# Mutating a minibinder against Arabidopsis FLOURY 1-like

The target is the GTD-binding domain of Protein FLOURY 1-like from Arabidopsis thaliana.

Target sequence: LDVITLRTMVKRERKRGDYMKKELEKERRAAESAAEEAMAMLLKLRMEKSVVEMETKQYKRVAEQKQVYDQEVIQSLQWMLMKLDDDEDKIQM

Starting minibinder: SDDDNTTIVVLILEADPDFTVSDTLEILAEAFKEKPGNPKVRIEGNTLFVTRSGGDKITVVVETLEDEDGELVQEVTMTIRVKN

Structure prediction before any mutation:
Amino acid sequence: LDVITLRTMVKRERKRGDYMKKELEKERRAAESAAEEAMAMLLKLRMEKSVVEMETKQYKRVAEQKQVYDQEVIQSLQWMLMKLDDDEDKIQM
Amino acid sequence: SDDDNTTIVVLILEADPDFTVSDTLEILAEAFKEKPGNPKVRIEGNTLFVTRSGGDKITVVVETLEDEDGELVQEVTMTIRVKN
């Protein structure tokens, strides 16, 4: 092998090595991007869940307050009807 | 030798009784399945394994831990290995 042939072989191996380094870095960036996107999706879904839970708690609180109020009205009406029935018995004389 | 081929990403999430380790793993698995290249995704125990078409491997471990104040958190550890 002469010097020119050896120099050509060394240049080819350097070029091949440089290409492989570049491809590894490209694959690493793609894998890191995929991981970052998965993490962002996880955080987004966690936040959306928290907002829905907060809204559901507010809805439940309002509904429970209305139920308590409605039950108090029902009990008041039941007392009034019972008193009216008692008074009716006293009038029928 | 190739410590340069590994990247580790850690995320700490507040504990949520309605958002378990299994839920976190399934969300991440679906996120990876939606990527092009038909990645192979599987879950074993508390660990998610992703193998991409180029041979890269992503491993995600999700654990419930106590922080320094005694509060429960989920620790999500992603290890990204580029093929040797």

All the structures and binding outcomes here are computed, and none has been measured.

## A31→F

As a variant of the starting design, A31→F is predicted to be a stronger binder. With alanine at this position in the binder's first helix, the model cannot settle on a binding mode. With phenylalanine it can, and the ring rests against target E37, A38 and M41. The larger nonpolar surface plausibly helps seat one helix against the other. This mutant becomes the template, the best design so far, on which further mutations are made.

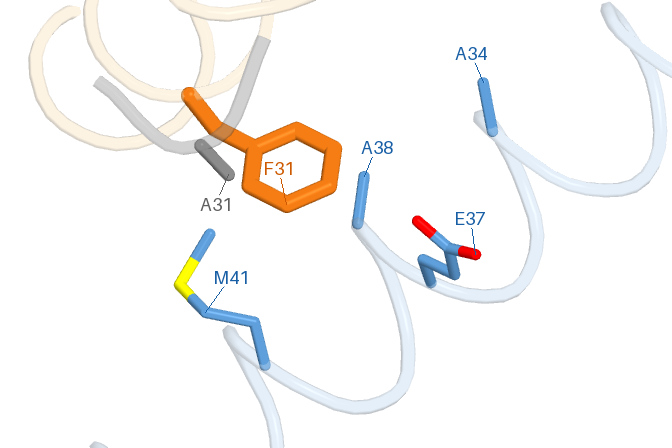
A31→F beside target A34, E37, A38 and M41, with the old side chain gray, the new one orange and target residues blue. Each close-up shows one of several predicted models, with close polar atoms joined by dashes; the text follows the consensus of the predictions, so the two can differ.

## V9→W + D16→R

Checked in silico, V9→W + D16→R looks like a major downgrade. In the template, V9 on the first strand lies against target M39, while the loop residue D16 forms a salt bridge with target K49, close to the like charge of target E53. The mutant has no reliable placement.

Arginine could be repelled by K49, and tryptophan could be too bulky beside M39, but the two effects cannot be separated. The template stays.

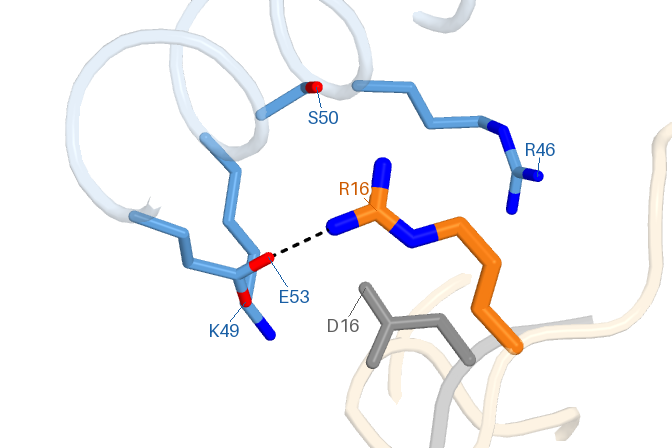
D16→R with target R46, K49, S50 and E53.

## Q74→D

It would seem that Q74→D leaves predicted affinity far lower. Q74, on the binder's fifth strand, only grazes target R46, yet with aspartate the model no longer docks the binder convincingly. The contacts do not explain this, since an acid near arginine might have seemed attractive. Aspartate's poor fit to β-strands is one possible cause. Q74 is retained.

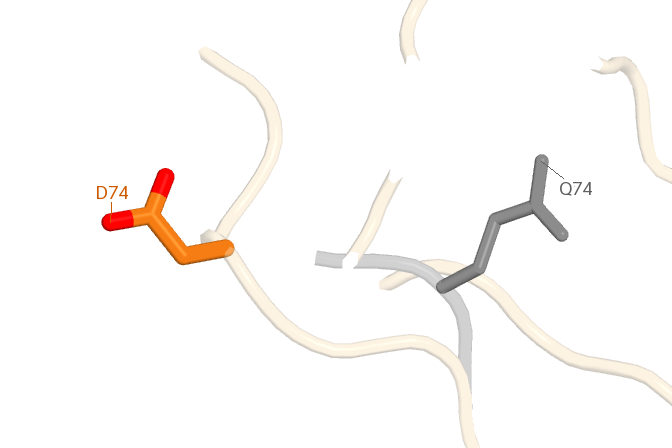
Q74→D, with the old binder laid onto the new pose and no target residue near enough to draw.

## M78→I

The binder is altered by M78→I, and its modelled grip is greatly loosened. M78 reaches from the fifth strand to target A35 and M39, whereas the isoleucine mutant finds no well-defined position on the target. Both side chains are hydrophobic, so shape is the likely issue: methionine is long and flexible, while isoleucine is shorter and branches near the backbone. The template keeps M78.

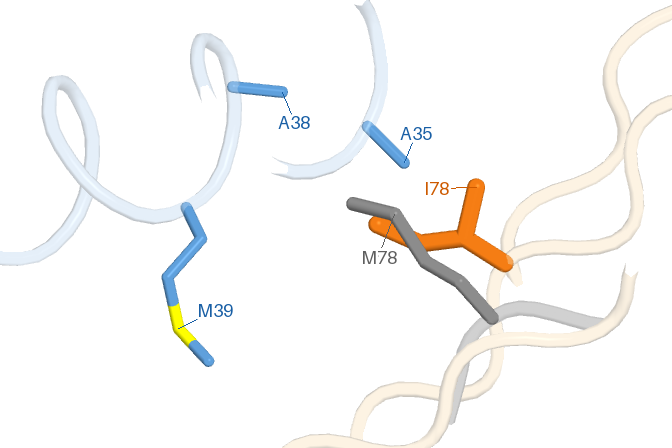
M78→I with target A35, A38 and M39.

## Q74→Y

Per the model, Q74→Y probably enhances recognition of the target. Tyrosine only brushes target R46, as glutamine does, and binder I80 loses its packing against target E32, so the contacts offer no clear reason. Tyrosine is generally comfortable in β-strands and aspartate is not, so strand stability could account for both results at this position. Y74 joins the template.

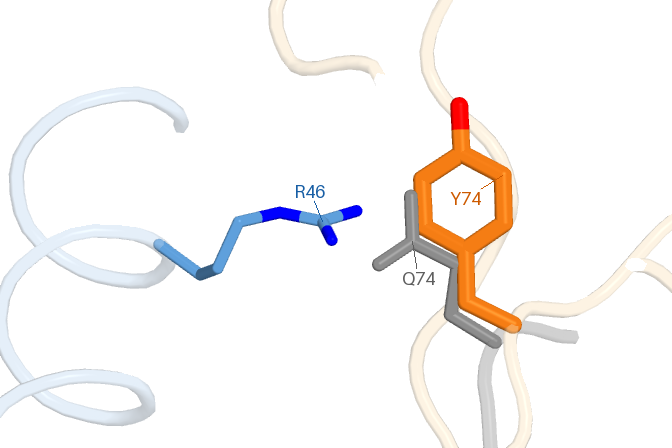
Q74→Y with target R46.

## E14→P + K35→Q

As a variant of the template, E14→P + K35→Q is computed to be a stronger binder. Position 14, on the binder's first strand, keeps its backbone hydrogen bond to target R46. In the loop after the binder's helix, K35 gives up a salt bridge with target E37, and glutamine only skims target A34 and E37.

That salt bridge appears dispensable. Proline might steady the backbone near R46, but neither mutation is tested alone. Both are carried forward.

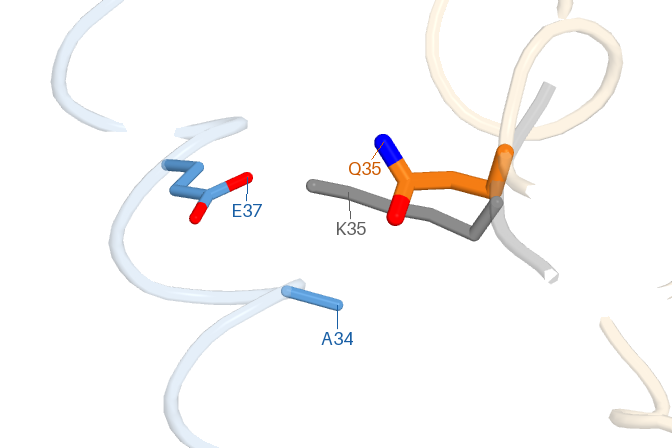
K35→Q with target A34 and E37.

## D4→P + V9→K + F31→A

Checked in silico, D4→P + V9→K + F31→A looks like a slight upgrade. Binder loop position 4 keeps its backbone hydrogen bond to target R28. K9 preserves valine's contact with target M39, adds packing against target E32 and E36, and forms a salt bridge with E36. Lysine seems suited to this patch, offering a nonpolar stem to the methionine and a positive tip to the acids.

Binder A31 still touches target A38 and M41 but loses the ring's contact with E37. Nearby, binder Q35 now hydrogen-bonds to the backbone of target A34, and binder I27 shifts from target M41 to L42. The phenylalanine that helped earlier is apparently unnecessary in this setting. All three mutations enter the template, with the credit undivided.

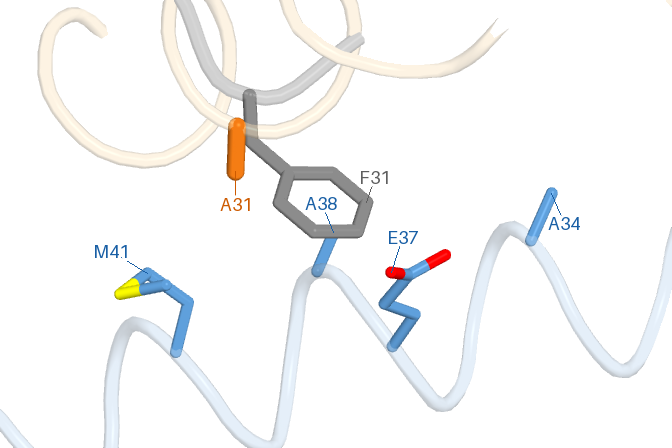
F31→A with target A34, E37, A38 and M41.

## V76→M

It would seem that V76→M leaves predicted affinity about where it was. V76, on the binder's fifth strand, makes glancing contact with target M39 and L42. Methionine settles against L42 and binder L13 gains target L43, but binder T7 and K9 lose packing on the target's E32 and E36 patch. The gains and losses may cancel, and the template is unchanged.

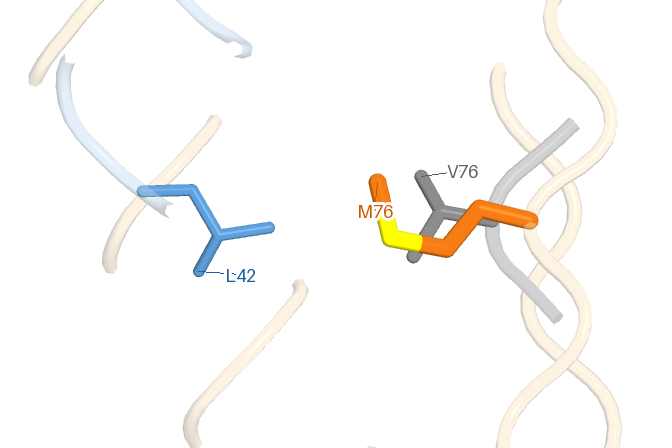
V76→M with target L42.

## R52→F

The binder is altered by R52→F, which loosens its predicted grip. R52, on the third strand, lies across target A30, A31 and A34. Phenylalanine instead meets target M39 and L42, with the whole binder in a different pose. The ring may prefer those larger hydrophobic residues at the expense of the original arrangement. R52 stays.

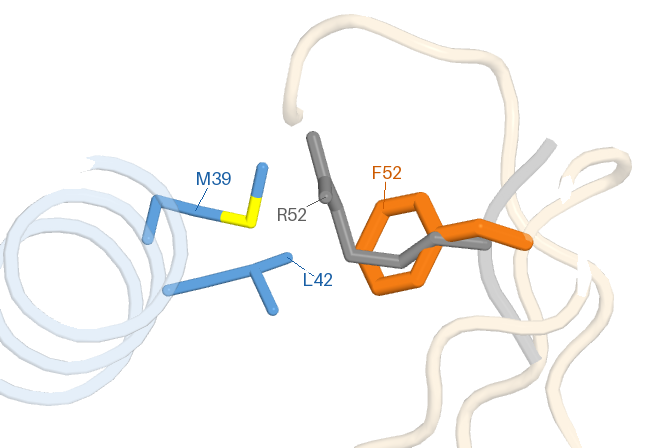
R52→F with target M39 and L42, the old binder laid onto the new pose.

## N84→F

Per the model, N84→F probably leaves recognition of the target intact. The binder's last residue goes from scarcely reaching target L24 to resting on target M20 and L24, and binder N5 also picks up L24. The extra contact brings no clear benefit, perhaps because a chain end is too mobile to make a good anchor. The mutation is not kept.

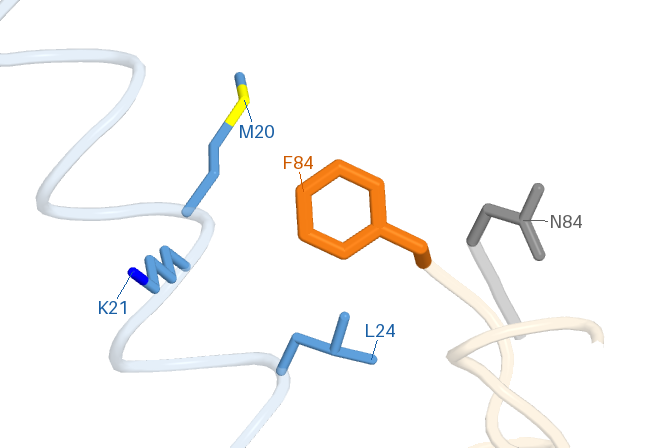
N84→F with target M20, K21 and L24.

## I80→V

As a variant of the template, I80→V is expected to bind about equally well. I80, on the binder's fifth strand, covers target A31, E32 and A35, while the smaller valine reaches only target A31. Binder I58 picks up target A35, which may compensate, although binder R52 loses target A34. The template keeps isoleucine.

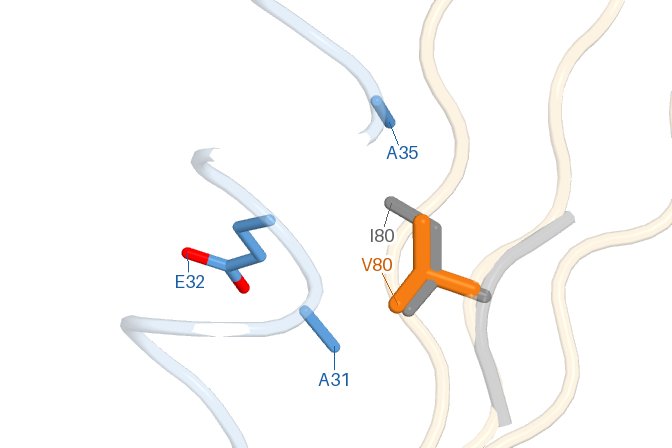
I80→V with target A31, E32 and A35.

## P4→A + T7→R + F32→L

Checked in silico, P4→A + T7→R + F32→L looks like a downgrade. Binder position 4 loses its backbone hydrogen bond to target R28. On the first strand, position 7 trades a hydrogen bond with target E32 for a salt bridge. In the binder's helix, F32 spans target A34, A35 and A38, but leucine misses A35.

New polar links, from binder N5 to target R28 and binder R52 to target E27, do not rescue the mutant. Alanines leave a shallow surface that a broad ring may cover best, though any of the three mutations could be responsible. None is carried forward.

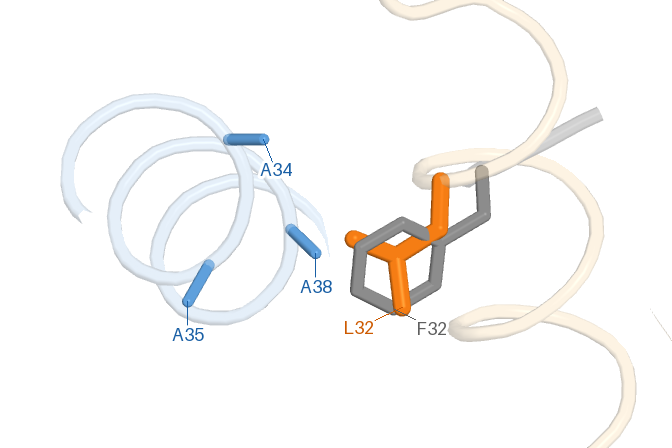
F32→L with target A34, A35 and A38.

## K9→L + F19→M

It would seem that K9→L + F19→M leaves computed affinity essentially unchanged. Leucine gives up lysine's salt bridge with target E36 and touches target E32, A35, E36 and M39 only lightly. At binder loop position 19, methionine keeps phenylalanine's contacts with target R46 and K49 and exchanges L42 for L45. Either both positions tolerate these swaps or the effects offset each other. The template stays.

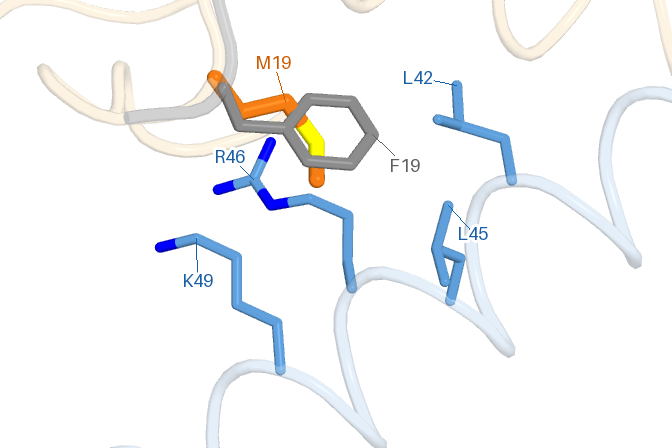
F19→M with target L42, L45, R46 and K49.

## P14→D

The binder is altered by P14→D, and its modelled grip stays much as it was. The backbone hydrogen bond to target R46 persists, as it does with glutamate and proline. Added contacts from binder T7 to target R28 and binder I58 to target A35 make no evident difference. A position that binds through its backbone may care little about its side chain, which also cautions against crediting proline for the earlier gain. P14 remains.

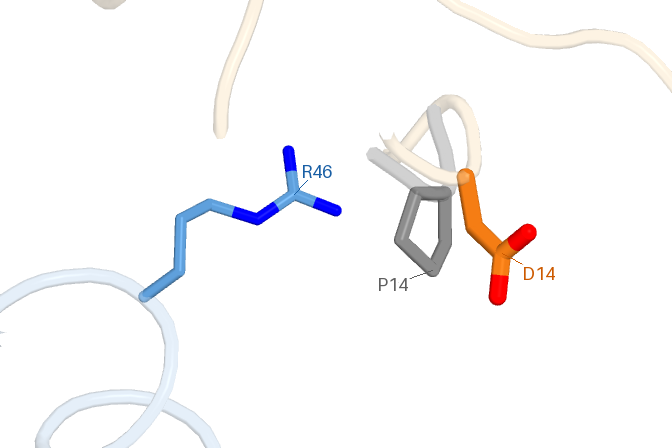
P14→D with target R46.

## D56→A

Per the model, D56→A probably enhances recognition of the target. D56, on the binder's fourth strand, touches target A31 but puts a negative charge close to target E27. Alanine nestles against E27 and makes a backbone hydrogen bond to it. Binder R52 gains a salt bridge with that same glutamate, and binder I58 takes up target A31.

Removing the repulsion plausibly lets this edge of the interface close, outweighing losses that include the hydrogen bond from binder P4 to target R28. The mutation is kept.

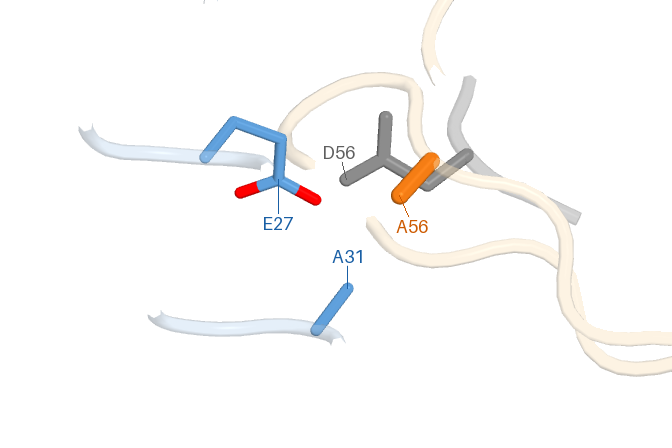
D56→A with target E27 and A31.

## D4→P + V9→K + E14→P + K35→Q + D56→A + Q74→Y

The best design overall carries these six mutations, with binder position 31 back at alanine. It is predicted to bind far better than the starting design, although the model is only moderately confident of its interface.

Final sequence: SDDPNTTIKVLILPADPDFTVSDTLEILAEAFKEQPGNPKVRIEGNTLFVTRSGGAKITVVVETLEDEDGELVYEVTMTIRVKN

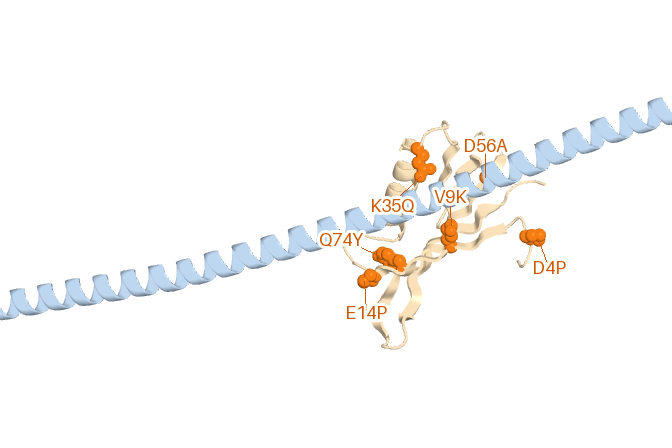
The whole final complex, with the target pale blue, the binder pale orange and side chains that differ from the start as orange spheres.

## What this target wants from a binder

The predictions favor hydrophobic cover along the target's helical face from A31 to L45. Binder F32 lies over the target's alanines, M78 reaches target A35 and M39, and binder L11, L13, F19, I27 and L28 gather around target L42 and its neighbors. A long, flexible side chain is preferred at binder position 78, and keeping the ring at 32 seems prudent. Positions 76 and 80 tolerate modest changes in size, while the need for a ring at 31 depends on the rest of the binder.

Around that core, the favored design matches the target's charges: binder K9 pairs with target E36, D16 with target K49, and R52 with target E27. The clearest evidence on charge is for a small, neutral residue at binder position 56, beside target E27. Binder position 14 supplies a backbone hydrogen bond with several different side chains, and position 74 does best with tyrosine despite little direct contact.

The predictions argue against aspartate at binder positions 56 and 74, isoleucine at 78, phenylalanine at 52, and the combination of tryptophan at 9 with arginine at 16. Extra packing at the binder's C-terminus earns no clear predicted gain.